# Reading an antibody interface on a DUF2274 protein

A helical glutamate, its negative charge met by antibody arginines, marks this site on the target, a DUF2274 domain-containing protein from an unclassified Mesorhizobium. The binder is an antibody Fv. All structures and binding changes described here are computed predictions, not experimental observations.

Target sequence: MLFPGQVVMSDELEMLTRVCRTACNERDIPLDSPQAQTLASHVLKLFLNGLMGEEELLSAERNRMKRQAHIAA

Starting design: VH: EVQLQQSGPELVRPGASMKISCKASGYSFTLHAMNWVKQSHGKNLEWIGLILPIFGLVSYNQKFKGKATLTVDKSSSTAYMELLSLTSEDSAVYYCARLGPSPTPFNALEYWGQGTTLTVSS VL: QAVVTQESALTTSPGETVTLTCRSSTGAITDGNGANWVQEKPDHLFTGLIGGTSNRFPGVPARFSGSLIGDKAALTITGAQTEDEAIYFCALRINNVRVFGGGTKLTVL

Co-folded model of the target and the binder:
Amino acid sequence: MLFPGQVVMSDELEMLTRVCRTACNERDIPLDSPQAQTLASHVLKLFLNGLMGEEELLSAERNRMKRQAHIAA
Amino acid sequence: EVQLQQSGPELVRPGASMKISCKASGYSFTLHAMNWVKQSHGKNLEWIGLILPIFGLVSYNQKFKGKATLTVDKSSSTAYMELLSLTSEDSAVYYCARLGPSPTPFNALEYWGQGTTLTVSS
Amino acid sequence: QAVVTQESALTTSPGETVTLTCRSSTGAITDGNGANWVQEKPDHLFTGLIGGTSNRFPGVPARFSGSLIGDKAALTITGAQTEDEAIYFCALRINNVRVFGGGTKLTVL
Repeated sequence: MLFPGQVVMSDELEMLTRVCRTACNERDIPLDSPQAQTLASHVLKLFLNGLMGEEELLSAERNRMKRQAHIAA
Repeated sequence: EVQLQQSGPELVRPGASMKISCKASGYSFTLHAMNWVKQSHGKNLEWIGLILPIFGLVSYNQKFKGKATLTVDKSSSTAYMELLSLTSEDSAVYYCARLGPSPTPFNALEYWGQGTTLTVSS
Repeated sequence: QAVVTQESALTTSPGETVTLTCRSSTGAITDGNGANWVQEKPDHLFTGLIGGTSNRFPGVPARFSGSLIGDKAALTITGAQTEDEAIYFCALRINNVRVFGGGTKLTVL
């Protein structure tokens, strides 16, 4: 789901970066890993579907990770 | 040790295009936005825009839309800025600059490249 | 077309406290403007000092502090040193554009 060269607002781009880094760091996911790419793609998808608040995006990603950890257990 | 190594100085003719590179090392390139800044007359700084390398998402200062194009090559951890239709007004020092490794909510340009001097002369 | 204004030059002496200011043409500066302070030394040696109004980056000496004072952002150097002689730029986020001030040349005599 990549859109190279797609233009977004600078504060939104910075916010997306913070959400992705925070979510990765909380799960010890290396930022250059395939897992980080997958996580970032989910965050971007939520943002493009209208979930535009920083706390809302982070909360949604945290909840997704909790569900995946429960299923894997 | 974060390092941003820019390509060397350029002397170009009006009307040409040129591409400045910024090779990043010492950090995870894909999830740190790379900013570009123009310094005119050794003084005035203007923000050109930023790119988030993981997706190639960009944001431009409106003043530089149509003048600058930002891209990345993730495999080489290199950011690029292409400047089009050069005139003498484009003669300046150009910098890439990046946020520090900590997740601060109000991003600042902690690490700067050494600058690339562009001279546009007839 | 926001304009960010700084003192063009200030002179201080080693050991003294000096405050550099940054003002926005659009109104009072708030934390939402994310005031940044950057130091330029010869030749074109740029280093970030402060982001988010008051957050000092790792490795930046403790004598540097950032704040909001009235309608302005401020960089305070408590106990200035000769190596602090430099040009200091503030930058503000205004309408999704990073806008730099004109820079303050600090002389330490």

The prefixes H: and L: mark the antibody's heavy and light chains, each numbered sequentially. Unprefixed numbered residues belong to the target.

The glutamate is Glu14, which forms salt bridges with L:Arg93 and L:Arg98. Its helix also presents Ser10, Leu13, Thr17 and Arg21. CDR-H2 runs along the loop from Gly5 to Val8 and reaches a second helix at Gln37 to Leu44. Each mutant is built on the current lead, the best design so far, and compared with it.

## 1. What do H:Ile54→Asn and H:Pro105→Leu do together?

Result: The modelled interface deteriorates sharply. In the starting design, H:Ile54 in CDR-H2 rests against Gln37, and the backbone of H:Pro105 in CDR-H3 hydrogen-bonds to Arg18. The mutant has no reliable pose. Lost nonpolar contact or a looser loop could be responsible, but the effects cannot be separated.

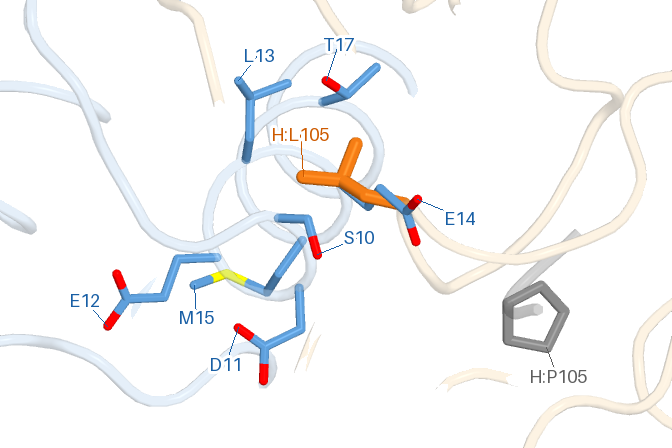
H:Pro105→Leu, laid onto the earlier pose near Asp11, Glu14 and Met15, with the old side chain gray, the new one orange and target residues blue. Throughout, dashed lines are the polar contacts of just the one model drawn; the text follows the consensus of the predictions, so the two can differ.

## 2. How does H:Ile54→Leu fare with H:Leu99→Glu?

Result: This mutant scores below the current lead, and its placement is uncertain. Leucine keeps the nonpolar character facing Gln37 but branches differently. H:Leu99 in CDR-H3 has no stable target contact, so a charge there might act by disturbing the antibody itself.

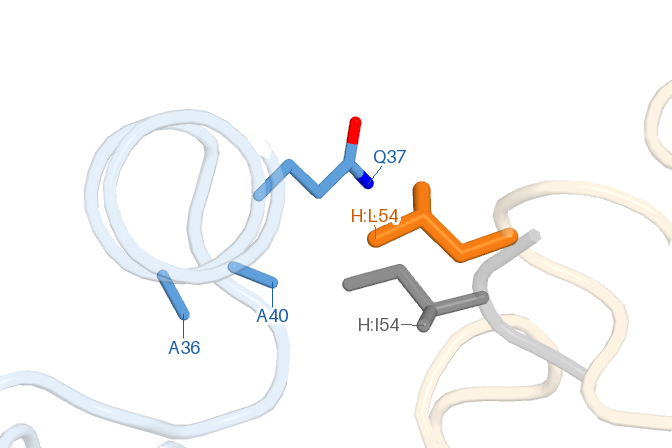
H:Ile54→Leu beside Ala36, Gln37 and Ala40.

## 3. What follows from H:Ile54→Thr with H:Pro105→Leu?

Result: The pair is expected to hurt badly, and no dependable pose emerges. Threonine keeps isoleucine's branching beside Gln37 but is smaller and more polar. Both mutants lacking the proline near Arg18 fall far behind, which casts suspicion on that replacement, though both also alter H:Ile54.

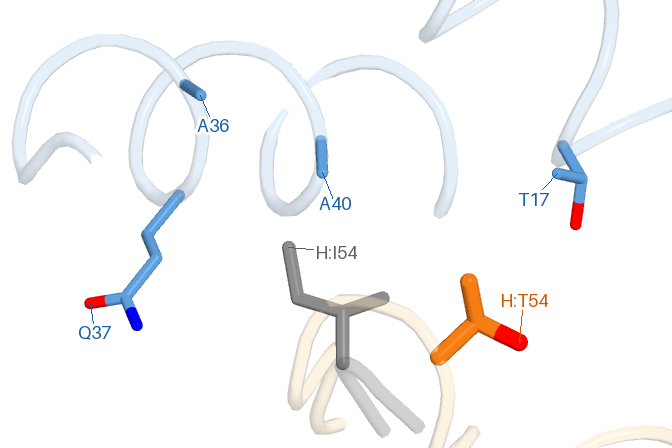
H:Ile54→Thr with Thr17, Ala36, Gln37 and Ala40.

## 4. What is the effect of H:Ser59→Ile?

Result: The mutant scores far below the current lead and cannot be placed with confidence. H:Ser59 in CDR-H2 lies against Ser10 and hydrogen-bonds to the backbone of Val8 and Ser10. Isoleucine has no hydroxyl for those bonds, and its bulk probably crowds the target's main chain.

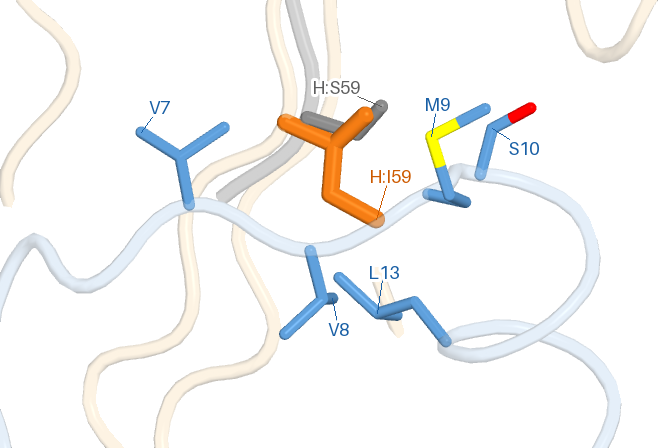
H:Ser59→Ile, laid onto the earlier pose near Val8, Met9 and Ser10.

## 5. What about H:Ser59→Arg?

Result: A large loss in binding is predicted, again without a trustworthy pose. Arginine can donate hydrogen bonds, but from the end of a much longer side chain. Together with the isoleucine mutant, this suggests that the space beside Val8 and Ser10 suits a small polar group.

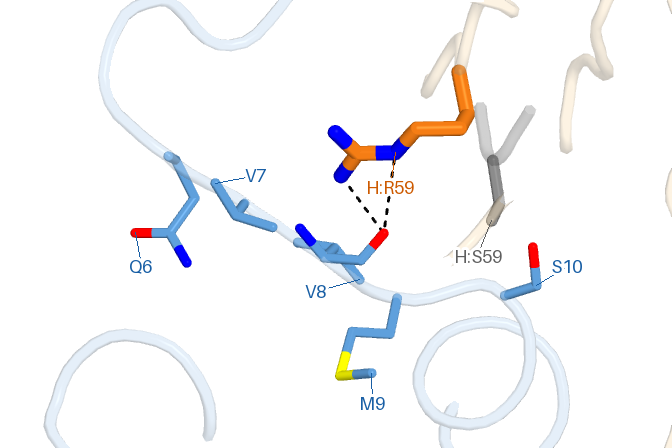
H:Ser59→Arg beside the target stretch from Gln6 to Ser10.

## 6. What happens with H:His32→Tyr and H:Ala33→Pro?

Result: The modelled interface improves, and this mutant becomes the current lead. In CDR-H1, tyrosine lies against Arg21 as histidine did. Where alanine only grazed Leu13, proline presses against Leu13 and Thr17, plausibly filling a gap while stiffening the loop. H:Ser28 also gains contact with Asp32, and H:Leu57 with Val8. Neither replacement is tested alone, so they share the credit.

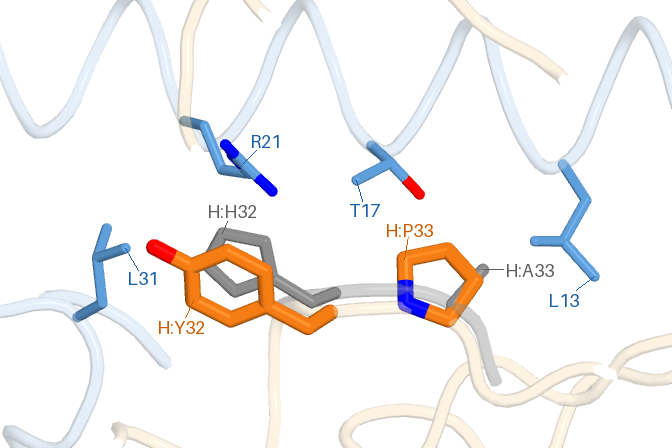
H:His32→Tyr and H:Ala33→Pro with Leu13, Thr17, Arg21 and Leu31.

## 7. What does H:Pro101→Leu do?

Result: The mutant scores about level with the current lead and is not kept. This CDR-H3 proline only brushes Arg21, and leucine makes no lasting target contact. Elsewhere, H:Phe55 loses touch with Leu2, at no evident cost.

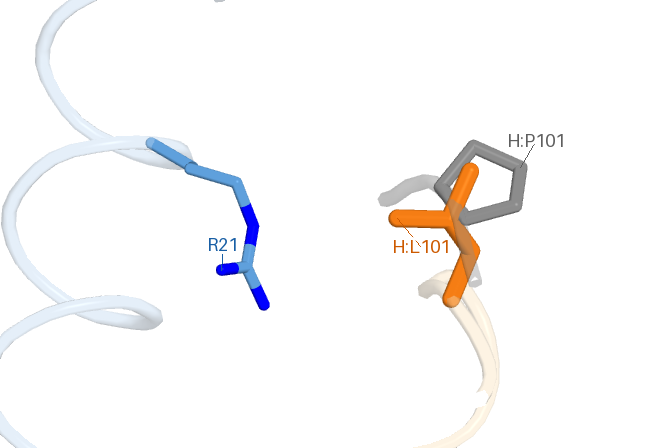
H:Pro101→Leu near Arg21.

## 8. How do H:Pro33→His and H:Leu50→Tyr fare?

Result: Together they are expected to hurt greatly, leaving the pose unresolved. In the current lead, both residues meet Leu13, with H:Pro33 also touching Thr17 and H:Leu50 in CDR-H2 touching Ser10. Two larger aromatic side chains may not fit so close to the helix.

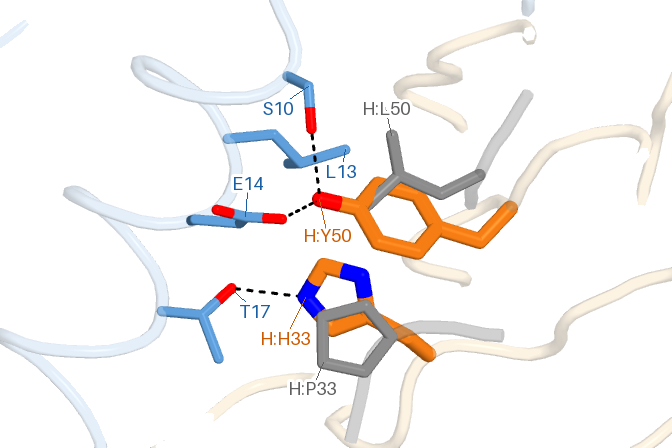
H:Leu50→Tyr and H:Pro33→His facing Ser10, Leu13, Glu14 and Thr17.

## 9. What comes of H:Pro33→Lys?

Result: The modelled interface deteriorates severely, and no convincing pose remains. Although Glu14 is nearby, proline's actual partners are the uncharged Leu13 and Thr17. Alanine and proline both sit here in well-defined complexes, unlike histidine or lysine, so the spot seems to suit compact, nonpolar residues.

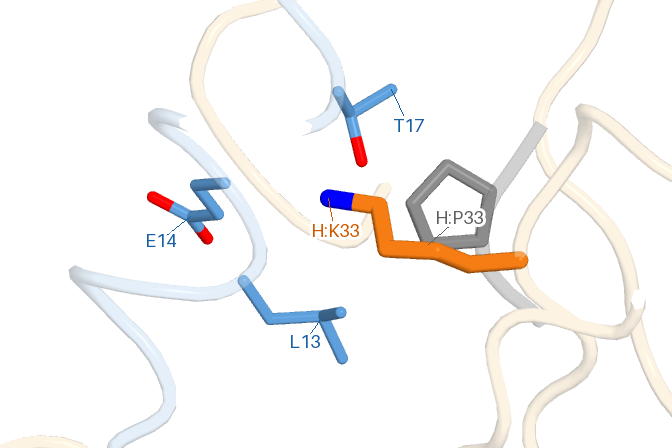
H:Pro33→Lys with Leu13, Glu14 and Thr17.

## 10. What do H:Leu31→Ile and H:Ile54→Gln do together?

Result: This mutant falls far below the current lead, with no reliable placement predicted. H:Leu31 in CDR-H1 nestles against Arg21 and the target's own Leu31. Isoleucine moves the branch point toward the backbone, while glutamine brings a polar amide to the Gln37 contact. Either could spoil the fit.

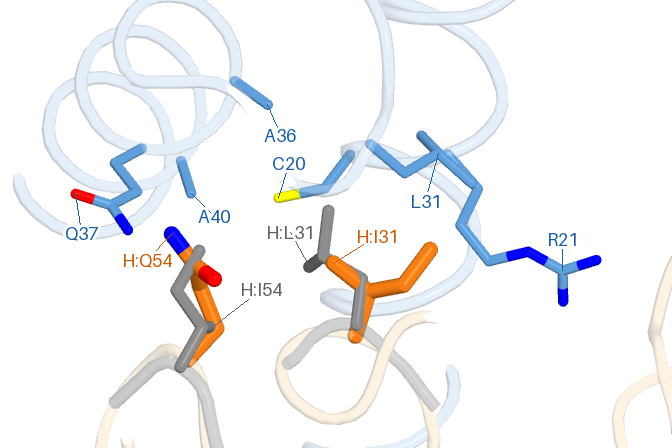
H:Leu31→Ile and H:Ile54→Gln with Arg21, Leu31, Gln37 and Ala40.

## 11. What is the effect of H:Val58→Phe?

Result: Predicted binding is essentially unchanged, so the current lead stays. Valine in CDR-H2 lies against Gly5 and Val7 and forms backbone hydrogen bonds with Gln6 and Val8. Phenylalanine loses all this and only grazes Val8 and Leu13. The H:Gly56 bond to Gly5 also goes, as do the contacts of H:Pro33 with Leu13 and H:Phe55 with Leu2. New packing of H:Leu52 against Thr17 and H:Leu57 against Leu13 may compensate.

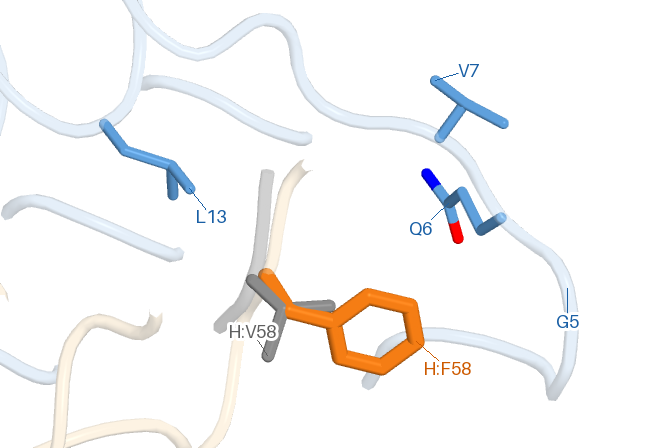
H:Val58→Phe near Gly5, Gln6, Val7 and Leu13.

## 12. What happens with H:Gly56→Leu and L:Arg93→Asp?

Result: A steep decline is predicted, and the pose becomes uncertain. H:Gly56 in CDR-H2 bonds backbone to backbone with Gly5, where a side chain could strain the loop. In the current lead, L:Arg93 in CDR-L3 forms salt bridges with Asp11 and Glu14, both of which should repel aspartate. Either replacement might account for the loss.

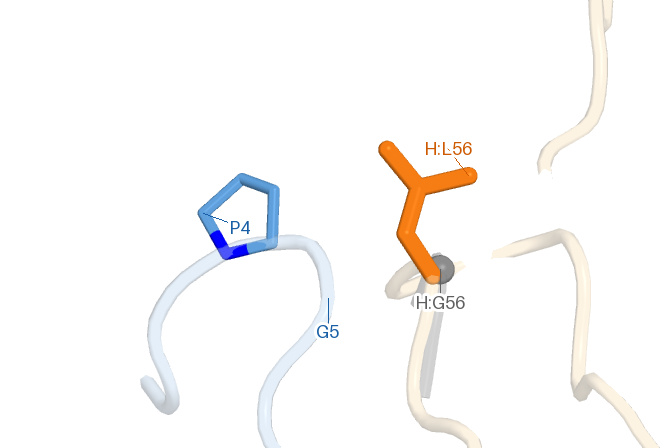
H:Gly56→Leu beside Pro4 and Gly5.

## 13. How does H:Ile54→Ser fare?

Result: The replacement is expected to hurt. Serine fails to hold the contact with Gln37, and H:Ser28 loses its contact with Asp32. With this position changed alone, the likely lesson is that isoleucine's nonpolar bulk helps seat the antibody against the second helix.

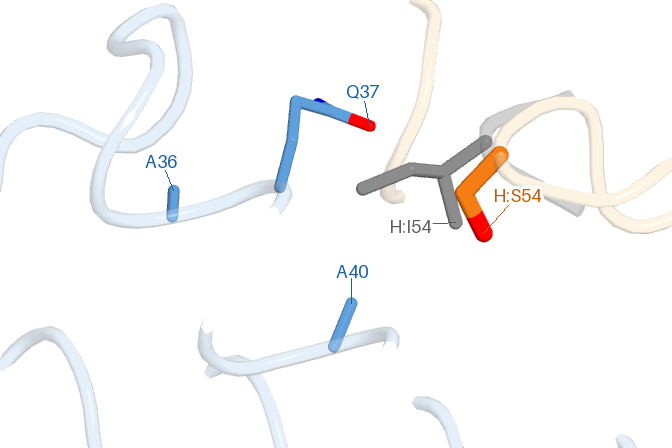
H:Ile54→Ser with Ala36, Gln37 and Ala40.

## 14. What follows from H:Leu31→Asn with H:Phe55→Met?

Result: The mutant scores well below the current lead, a large drop that leaves no credible pose. Asparagine puts a polar group where leucine met Arg21 and Leu31. In CDR-H2, methionine removes the flat ring that covered Leu2, Ala40, Ser41 and Leu44. Both may weaken nonpolar packing, in unknown shares.

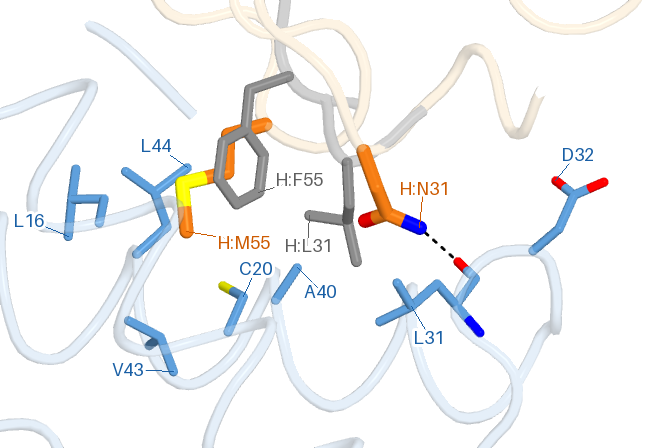
H:Phe55→Met and H:Leu31→Asn with Leu16, Leu31, Ala40 and Leu44.

## 15. What about H:Leu31→Trp?

Result: The modelled interface deteriorates greatly, and the antibody has no settled position. Tryptophan is hydrophobic but much larger than the leucine lying against Arg21 and Leu31. Since the mutants carrying isoleucine or asparagine here also fall behind, albeit with other changes, leucine's particular size and shape may matter.

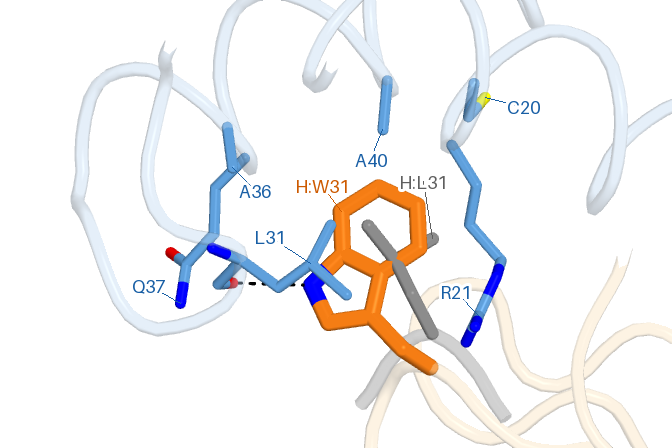
H:Leu31→Trp among Cys20, Arg21, Leu31 and Gln37.

## 16. What do H:Ser28→Ala and L:Arg93→Lys do together?

Result: The pair is expected to help and is carried forward into the current lead. Alanine in CDR-H1 keeps the contact with Leu31 but drops the one with Asp32. Lysine gives up arginine's packing against Asp11, retains the salt bridges to Asp11 and Glu14, and adds a hydrogen bond to Ser10. L:Asn96 gains a bond to the Ser10 backbone. A richer polar network could explain the gain, though alanine may contribute too.

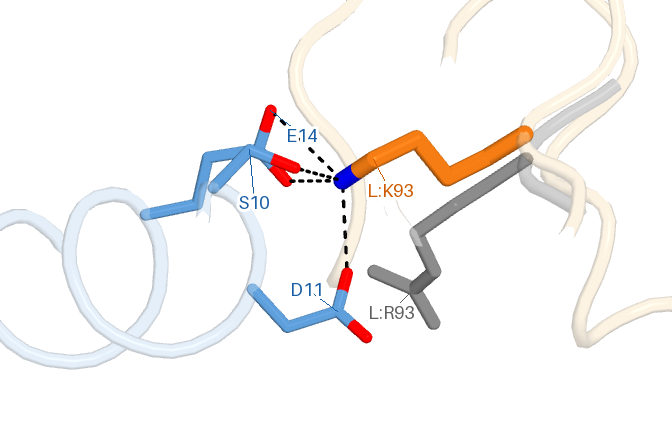
L:Arg93→Lys with Ser10, Asp11 and Glu14.

## 17. What does H:Pro101→Leu do in this background?

Result: The mutant scores above the current lead and takes its place. As in mutant 7, proline's light touch on Arg21 gives way to a leucine with no persistent target contact. The contacts do not explain why the same replacement is neutral there and favorable here.

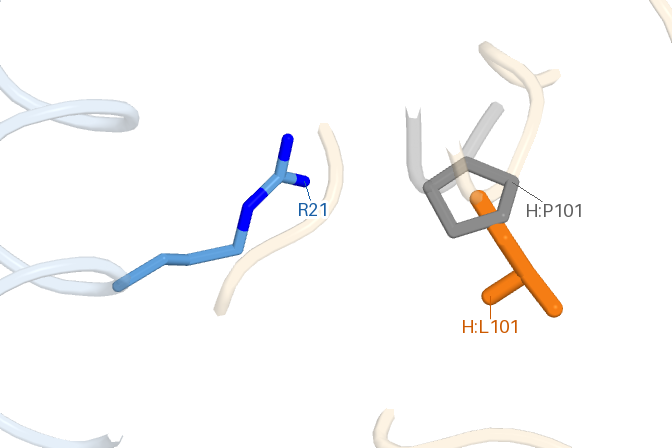
H:Pro101→Leu shown with Arg21.

## What does this target want from a binder?

The best design overall is mutant 17, which carries H:Ser28→Ala, H:His32→Tyr, H:Ala33→Pro, H:Pro101→Leu and L:Arg93→Lys. It scores far above the starting design, and its interface is modelled with confidence.

Final design: VH: EVQLQQSGPELVRPGASMKISCKASGYAFTLYPMNWVKQSHGKNLEWIGLILPIFGLVSYNQKFKGKATLTVDKSSSTAYMELLSLTSEDSAVYYCARLGLSPTPFNALEYWGQGTTLTVSS VL: QAVVTQESALTTSPGETVTLTCRSSTGAITDGNGANWVQEKPDHLFTGLIGGTSNRFPGVPARFSGSLIGDKAALTITGAQTEDEAIYFCALKINNVRVFGGGTKLTVL

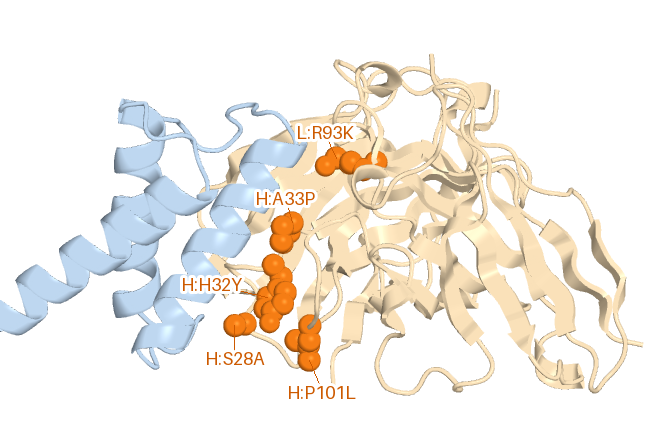
The whole final complex, with the target pale blue, the binder pale orange and side chains that differ from the start as orange spheres.

The predictions favor positive charge facing Asp11 and Glu14, supplied by L:Lys93 and L:Arg98. Around Ser10 they favor short hydrogen-bonding side chains, as at H:Ser59 and L:Asn96.

Elsewhere they favor closely fitted packing: compact H:Pro33 with H:Leu50 and H:Leu52 on Leu13, H:Leu31 and aromatic H:Tyr32 against Arg21 and Leu31, and nonpolar H:Ile54 and H:Phe55 on the second helix. H:Gly56 and H:Val58 pair with the target loop through their backbones, although one mutant gives up that pairing at little predicted cost.

The clearest things to avoid, each tested alone, are bulk at H:Ser59, a long charged side chain at H:Pro33, a large ring at H:Leu31 and a small polar residue at H:Ile54. Negative charge facing Asp11 and Glu14 also looks unfavorable in the predictions, though that evidence comes only from a double mutant.